Side-chain preferences of a minibinder against a phage coil-containing protein

A strand phenylalanine, flanked by other hydrophobic side chains and by lysines, lay at the centre of the site on the target, a coil-containing protein from unclassified Caudoviricetes. The sequence used may be one domain of that protein. Every structure and outcome described here was computed, and none was measured.

Target sequence: MASKLIKGNINLKLTLENSQVGDVIYLEAEDLTKFNDVMKQVSSYASRAKIKVKQTAFKGLSNNDQLIKISKVEIISK

Starting binder, 86 residues: SDLSEADKKKLRSMVSVIQKLSKEDGKPYPVAVYIDPKKNEPFALTGKEDIEELKKTLSEFQGKSYSPDRIIAGIKDEKELEKFLN

A model of the two together, with the target as the first chain:
Amino acid sequence: MASKLIKGNINLKLTLENSQVGDVIYLEAEDLTKFNDVMKQVSSYASRAKIKVKQTAFKGLSNNDQLIKISKVEIISK
Amino acid sequence: SDLSEADKKKLRSMVSVIQKLSKEDGKPYPVAVYIDPKKNEPFALTGKEDIEELKKTLSEFQGKSYSPDRIIAGIKDEKELEKFLN
Repeated sequence: MASKLIKGNINLKLTLENSQVGDVIYLEAEDLTKFNDVMKQVSSYASRAKIKVKQTAFKGLSNNDQLIKISKVEIISK
Repeated sequence: SDLSEADKKKLRSMVSVIQKLSKEDGKPYPVAVYIDPKKNEPFALTGKEDIEELKKTLSEFQGKSYSPDRIIAGIKDEKELEKFLN
């Protein structure tokens, strides 16, 4: 089981395809207005690849007083 | 508390900003905080009632980029914050 932190632009399809069951991937949106899109993209790609994921949203604050949202993506089955 | 005065100011500022931003979404507590005096990127995580879940998630999110002087703490409410800062 491994944890990965991914910020910014990623190849989500490739990341999910290369994942293993039990992997945890943390995704931070570039801004808060895109967070729901990030979660929807994860669900869409996972569904197309027949990968079951569990996403849990968290709210965070960085040193620059930037509110961020993080999706914790758990790979349940492949 | 083992925090320096500079670290205490950062923590107080972070909690204050979380309180401001959480007015629309409810409570700023519990909050988990990560402070690494060798990195200028402290971080806080909230939005869940389970403080141990917040601490674990924060630790995993920050990864292995840490120093032996790092602090990961869960703060349940304002009373606990004051104890942590003193």

In the starting model, binder strand 2 paired with a target strand through backbone hydrogen bonds from A44 to target L61 and from T46 to target K59. Binder L45, K48, E53, L54 and T57 gathered around target F58. Binder helix 1 covered target L61 and L67, and the end of helix 2 reached target L5 and Y26.

(1) E53->I ranked far worse than the starting design. The glutamate, in helix 2, had rested against target F58, whereas the isoleucine candidate could not be placed reliably on the target. A β-branched side chain may have suited the helix poorly, and the mutation also removed a negative charge near target K72.

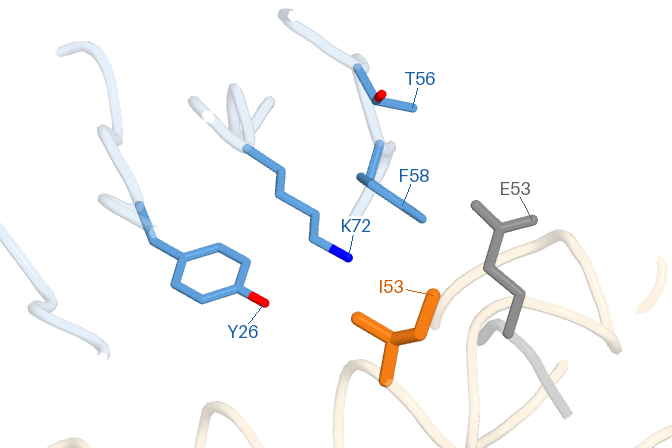
E53->I overlaid on the earlier pose near target Y26, T56, F58 and K72, with the old side chain gray, the new one orange and target residues blue. These views use one predicted model apiece and draw its polar contacts as dashes; the description keeps to bonds found in a majority of the models.

(2) F43->L/A44->I/T46->E/F61->W underperformed severely in silico. Binder F43 had lain across target G60, L61, S62, I68 and I70, A44 and T46 had paired the strands, and F61 had met target L5, Y26 and I70. No dependable complex emerged. Disturbed strand pairing was plausible, but no single mutation could be blamed.

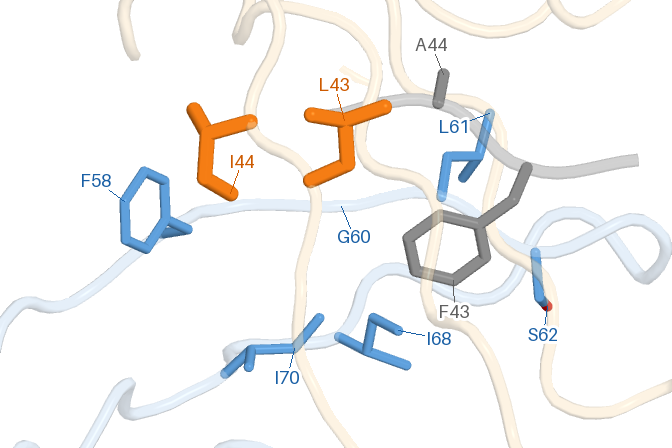
F43->L and A44->I overlaid on the earlier pose, with target F58, G60, L61, S62, I68 and I70.

(3) I18->M/F43->I/A44->V/F61->I was far inferior by the score, and the starting design was retained. Binder I18, in helix 1, had touched target L61 beside the paired strands. The new arrangement was uncertain. All the substituted positions stayed hydrophobic, which suggested that side-chain shape mattered as well as apolar character.

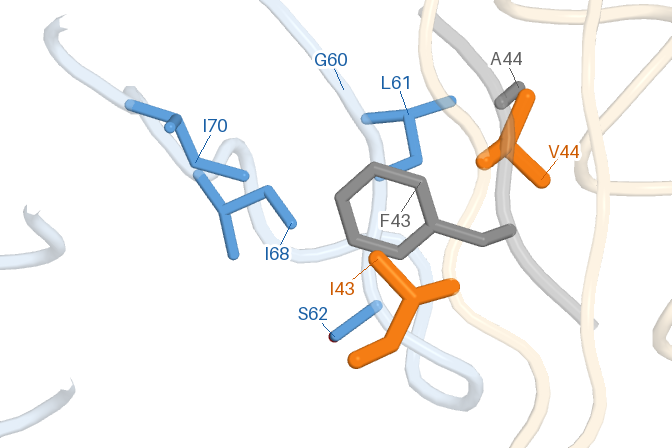
F43->I and A44->V beside target G60, L61, S62, I68 and I70.

(4) E60->D/Q62->L ranked better and became the best design so far. The shorter acid in helix 2 kept both the hydrogen bond and the packing with target Y26, while position 62 had no lasting target contact before or after. Elsewhere, binder E49 took over from K48 against target F58 and formed a salt bridge with target K72, and binder I18 moved from target L61 to G60. A small reseating may have produced the gain, although this candidate did not separate the two mutations.

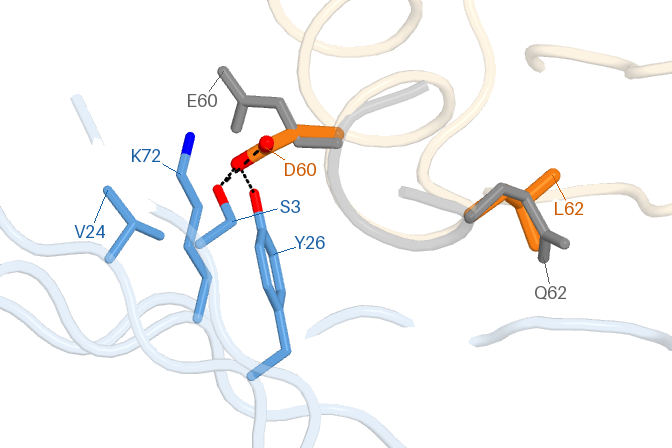
E60->D/Q62->L with target S3, V24, Y26 and K72.

(5) F61->M was predicted to be helpful and was carried forward. Methionine preserved the packing against target L5, Y26 and I70 and added a main-chain hydrogen bond with target K4. Binder D60 now lay against K4 and formed a salt bridge with it, and binder E53 paired with target K72. The flexible side chain probably let the end of helix 2 settle closer to the target's N-terminal loop than the rigid ring had.

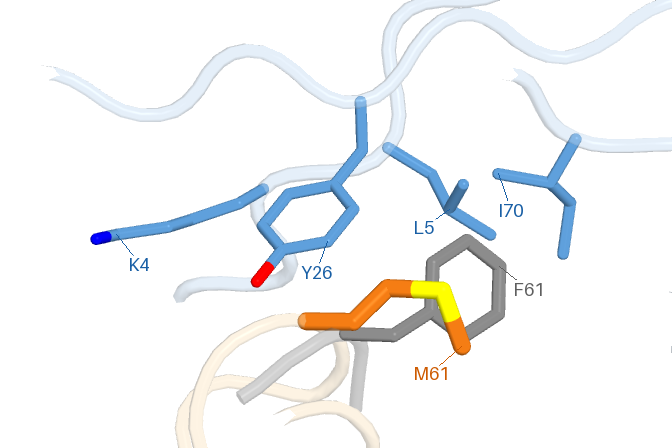
F61->M among target K4, L5, Y26 and I70.

(6) K10->Y/N40->Y/T46->D/G63->W was expected to hurt greatly. In the best design so far, binder K10 formed a salt bridge with target D65 and a hydrogen bond to the backbone of target N63, while binder N40 and G63 only grazed the target. The candidate had no trustworthy placement. Loss of the lysine, added aromatic bulk or an aspartate in the pairing strand could each have contributed.

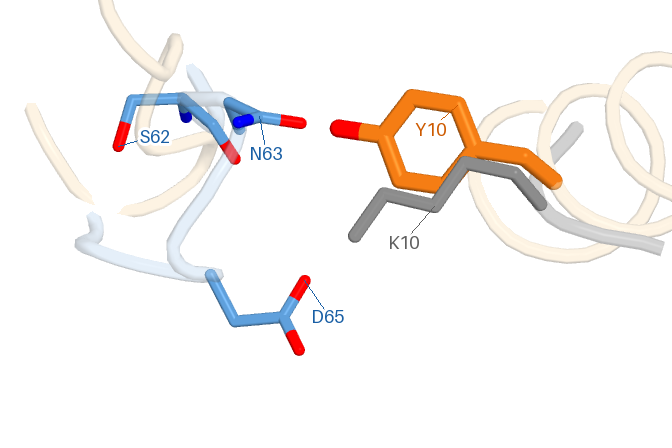
K10->Y overlaid on the earlier pose near target S62, N63 and D65.

(7) P42->N was predicted to be harmless, ranking about the same, and was not adopted. Like proline, asparagine lay against target N63 and hydrogen-bonded to it through the binder backbone, although the bond was no longer between main chains. Binder M14 lost its contact with target L61. Reliance on a backbone atom may explain why this exchange was tolerated.

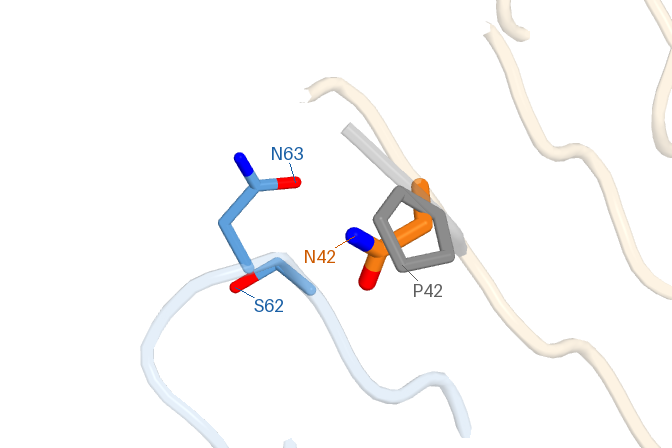
P42->N next to target S62 and N63.

(8) With E53->Y/M61->L, the design ranked far worse. Tyrosine replaced the salt bridge to target K72 with packing on target F58 and K72 and hydrogen bonds to K72 and E74. Leucine retained the hydrophobic partners of methionine but lacked its main-chain bond with target K4. Binder E49 also lost its salt bridge to K72. The added contacts apparently did not repay these losses, although neither mutation was tested alone.

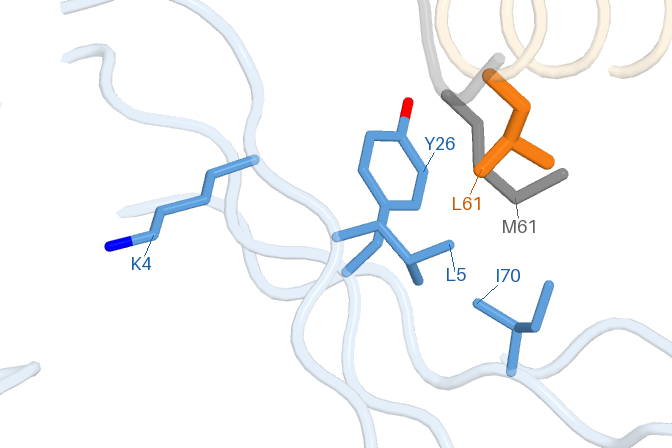
M61->L among target K4, L5, Y26 and I70.

(9) T46->V was predicted to be very harmful. Threonine had made a main-chain bond with target K59, and with valine no reliable complex was obtained. That contact did not explain the result, since valine has the same backbone and a similar shape. The threonine hydroxyl, or simply its polarity, presumably mattered.

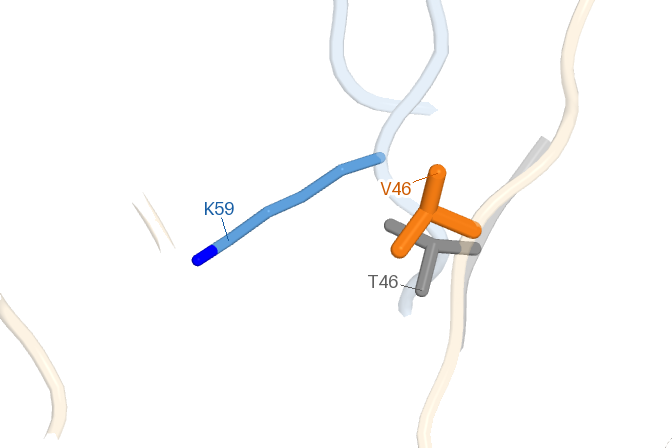
T46->V beside target K59.

(10) D60->E, a return to the starting residue, was far inferior by the score. Glutamate still touched and hydrogen-bonded to target Y26 but gave up the packing and salt bridge with target K4. The bond from binder M61 to K4 and the salt bridge from binder E53 to target K72 also vanished. With the charge unchanged, the extra methylene seemed enough to upset the seating of helix 2.

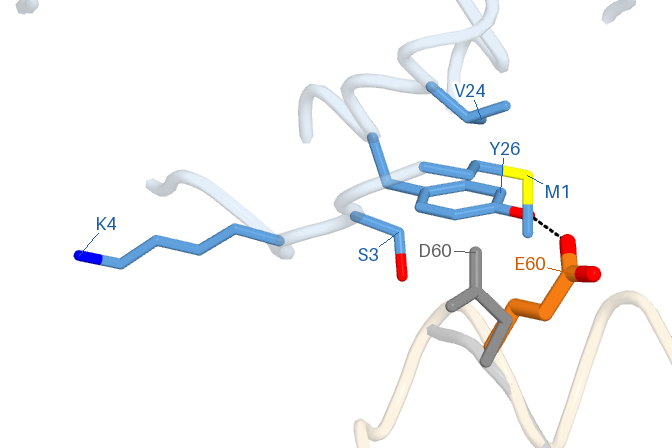
D60->E with target M1, S3, K4, V24 and Y26.

(11) N40->H/P42->F/F43->I/E49->G underperformed by a wide margin in silico. Binder H40 and F42 both made backbone hydrogen bonds to target N63. However, I43 merely brushed target L61 where the ring had covered target G60, L61, S62 and I68, and G49 lost the salt bridge to target K72 and most of the contact with target F58. Binder T57 lost a hydrogen bond to K72, and D60 released target K4. These losses probably outweighed any gain at N63.

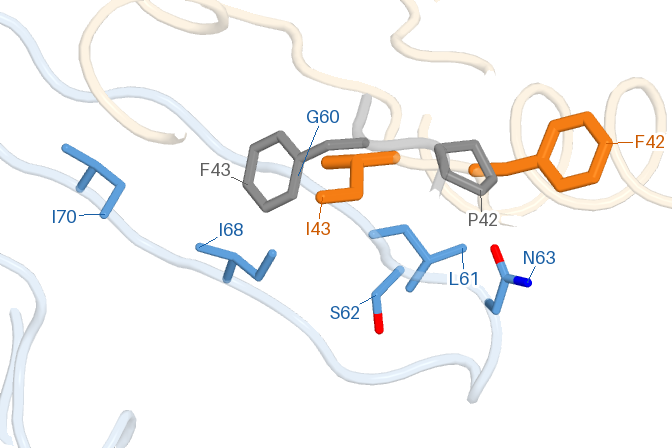
F43->I and P42->F with target G60, L61, S62, N63, I68 and I70.

(12) K10->E/F43->L/L54->N/L62->K ranked far worse. The candidate could not be positioned with confidence, leaving only the old contacts as a guide. It reversed the charge facing target D65, shrank the side chain over target G60 to S62, and made a partner of target F58 polar. It also put a charge near the target's N-terminus. Any of these changes could have been costly.

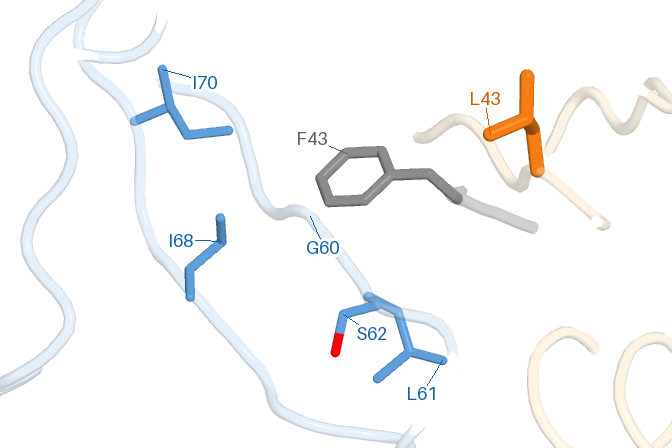
F43->L overlaid on the earlier pose, with target G60, L61, S62, I68 and I70.

(13) E53->K/T57->I was expected to hurt, though less than the preceding candidate. Binder K53 scarcely reached target K72, the former salt-bridge partner. Isoleucine lay against target Y26, F58 and K72 but could not reproduce the hydrogen bond from threonine to K72. Both mutations thus deprived the same lysine of a polar partner, a likely reason for the decline.

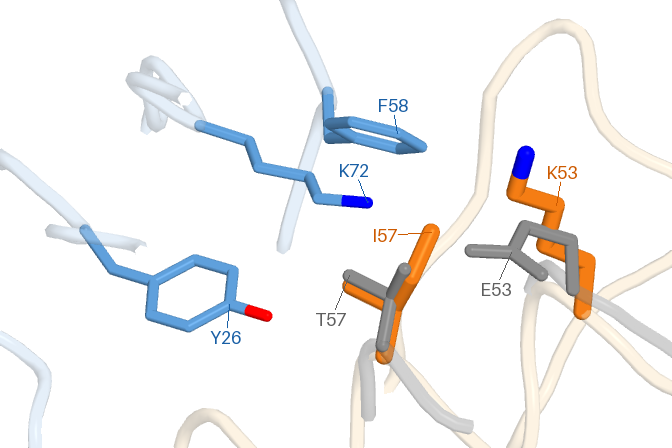
T57->I and E53->K around target Y26, F58 and K72.

(14) For D25->E/A44->Q, the predicted effect was strongly harmful. Binder D25 had formed a salt bridge with target K59, and A44 had paired with target L61. No convincing bound arrangement remained. Glutamine may have crowded the strand junction, or the longer acid may have fitted the lysine less well.

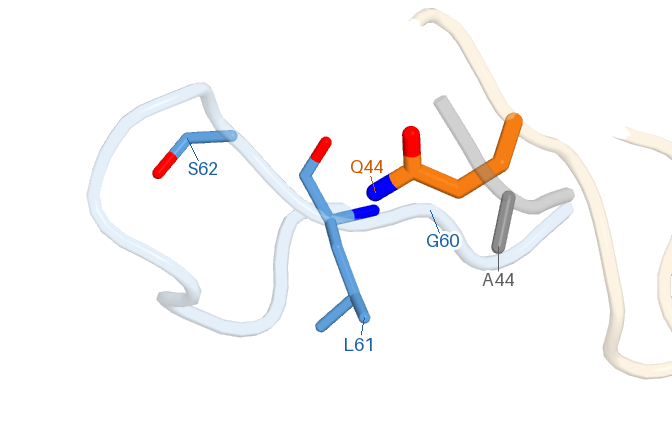
A44->Q beside target G60, L61 and S62.

(15) I18->F/D60->Y was greatly inferior by the score. Phenylalanine extended the contact with target G60 and L61 to K59. Tyrosine lay against target S3 and Y26, without the salt bridge to target K4 or the hydrogen bond to Y26. Binder M61 lost its bond with K4, and E49 and T57 lost their polar links to target K72. The resemblance to candidate 10 pointed to position 60, although a cost from F18 was not excluded.

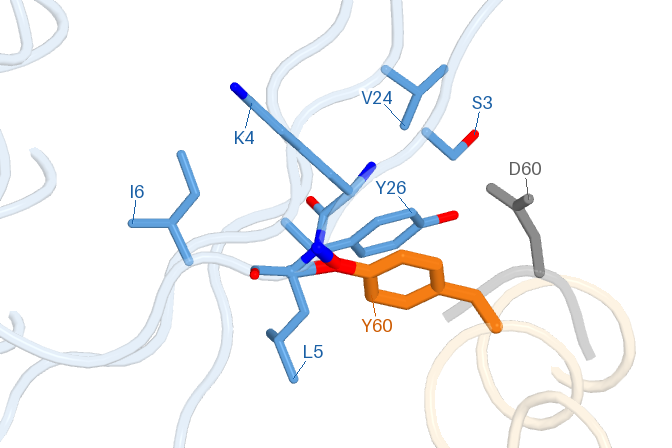
D60->Y with target S3, K4, L5, I6, V24 and Y26.

(16) L21->A/P28->N/N40->G/P42->N outperformed the best design so far in silico and replaced it. In helix 1, A21 kept the contact with target L67 and rested on target K59, where leucine had made a backbone hydrogen bond. G40 gained a backbone hydrogen bond to target N63, perhaps through the flexibility of glycine. N42 also bonded to N63 through its backbone, in place of the main-chain pairing and packing of proline, while loop position 28 still had no persistent target contact. P42->N alone had been neutral, so the gain probably required at least one of the other mutations.

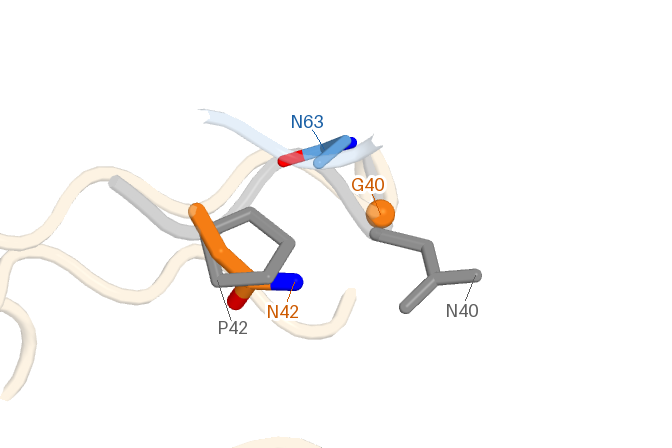
P42->N and N40->G next to target N63.

(17) E41->W/N42->Q/F43->N/A44->F ranked far worse and was discarded. The binder shifted on the target. W41 met target N63 instead of M1, Q42 and N43 held no stable contacts, and F44 leaned on target L61 without the main-chain bond of alanine. Binder I18 left target K59 and G60, and binder K48 and E53 replaced E49 against target F58. Rewriting this stretch of strand 2 appeared to undo part of the strand pairing along with its hydrophobic cover.

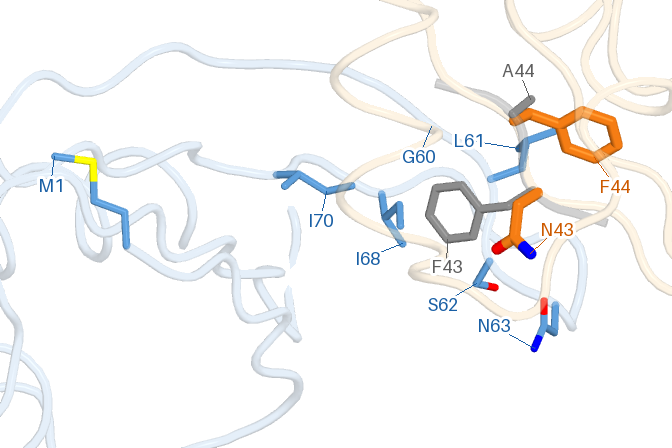
F43->N and A44->F with target M1, G60, L61, S62, N63, I68 and I70.

Candidate 16 was the best design overall. It carried L21->A/P28->N/N40->G/P42->N/E60->D/F61->M/Q62->L, ranked far better than the start and had a confidently predicted interface.

Final sequence: SDLSEADKKKLRSMVSVIQKASKEDGKNYPVAVYIDPKKGENFALTGKEDIEELKKTLSDMLGKSYSPDRIIAGIKDEKELEKFLN

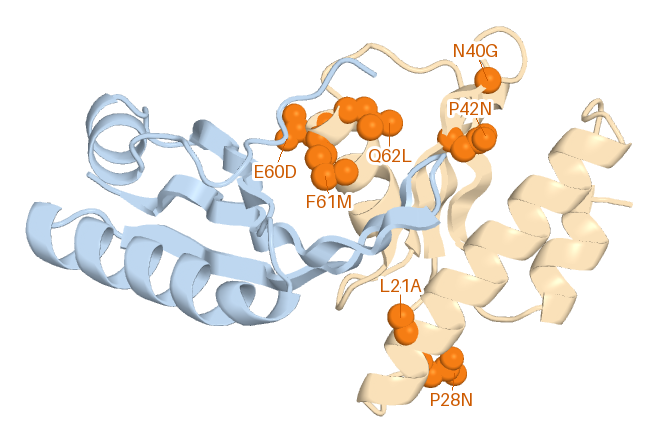
The whole final complex, with the target pale blue, the binder pale orange and side chains that differ from the start as orange spheres.

The predictions favored a binder strand paired with target K59 and L61, carrying phenylalanine at 43 over target G60, S62, I68 and I70, alanine at 44 and threonine at 46. Of these, only T46 was tested alone, but every candidate that altered F43 or A44 ranked far worse. Binder L45 and L54 supplied apolar cover for target F58, while M14, V17, I18 and A21 did so around target K59 to L61 and L67. Binder positions 40 and 42 reached target N63 through their backbones and accepted glycine and asparagine.

Around this core, the models favored acids facing the target lysines: binder D25 at K59, binder E49 and E53 at K72 with a hydrogen bond from T57, and binder D60 at K4. Single mutations supported the short aspartate over glutamate at 60, and flexible methionine over phenylalanine at 61, against target L5, Y26 and I70. The predictions argued against losing the ring at binder position 43, enlarging 44, removing the hydroxyl at 46, replacing the acid at 53 or lengthening the side chain at 60.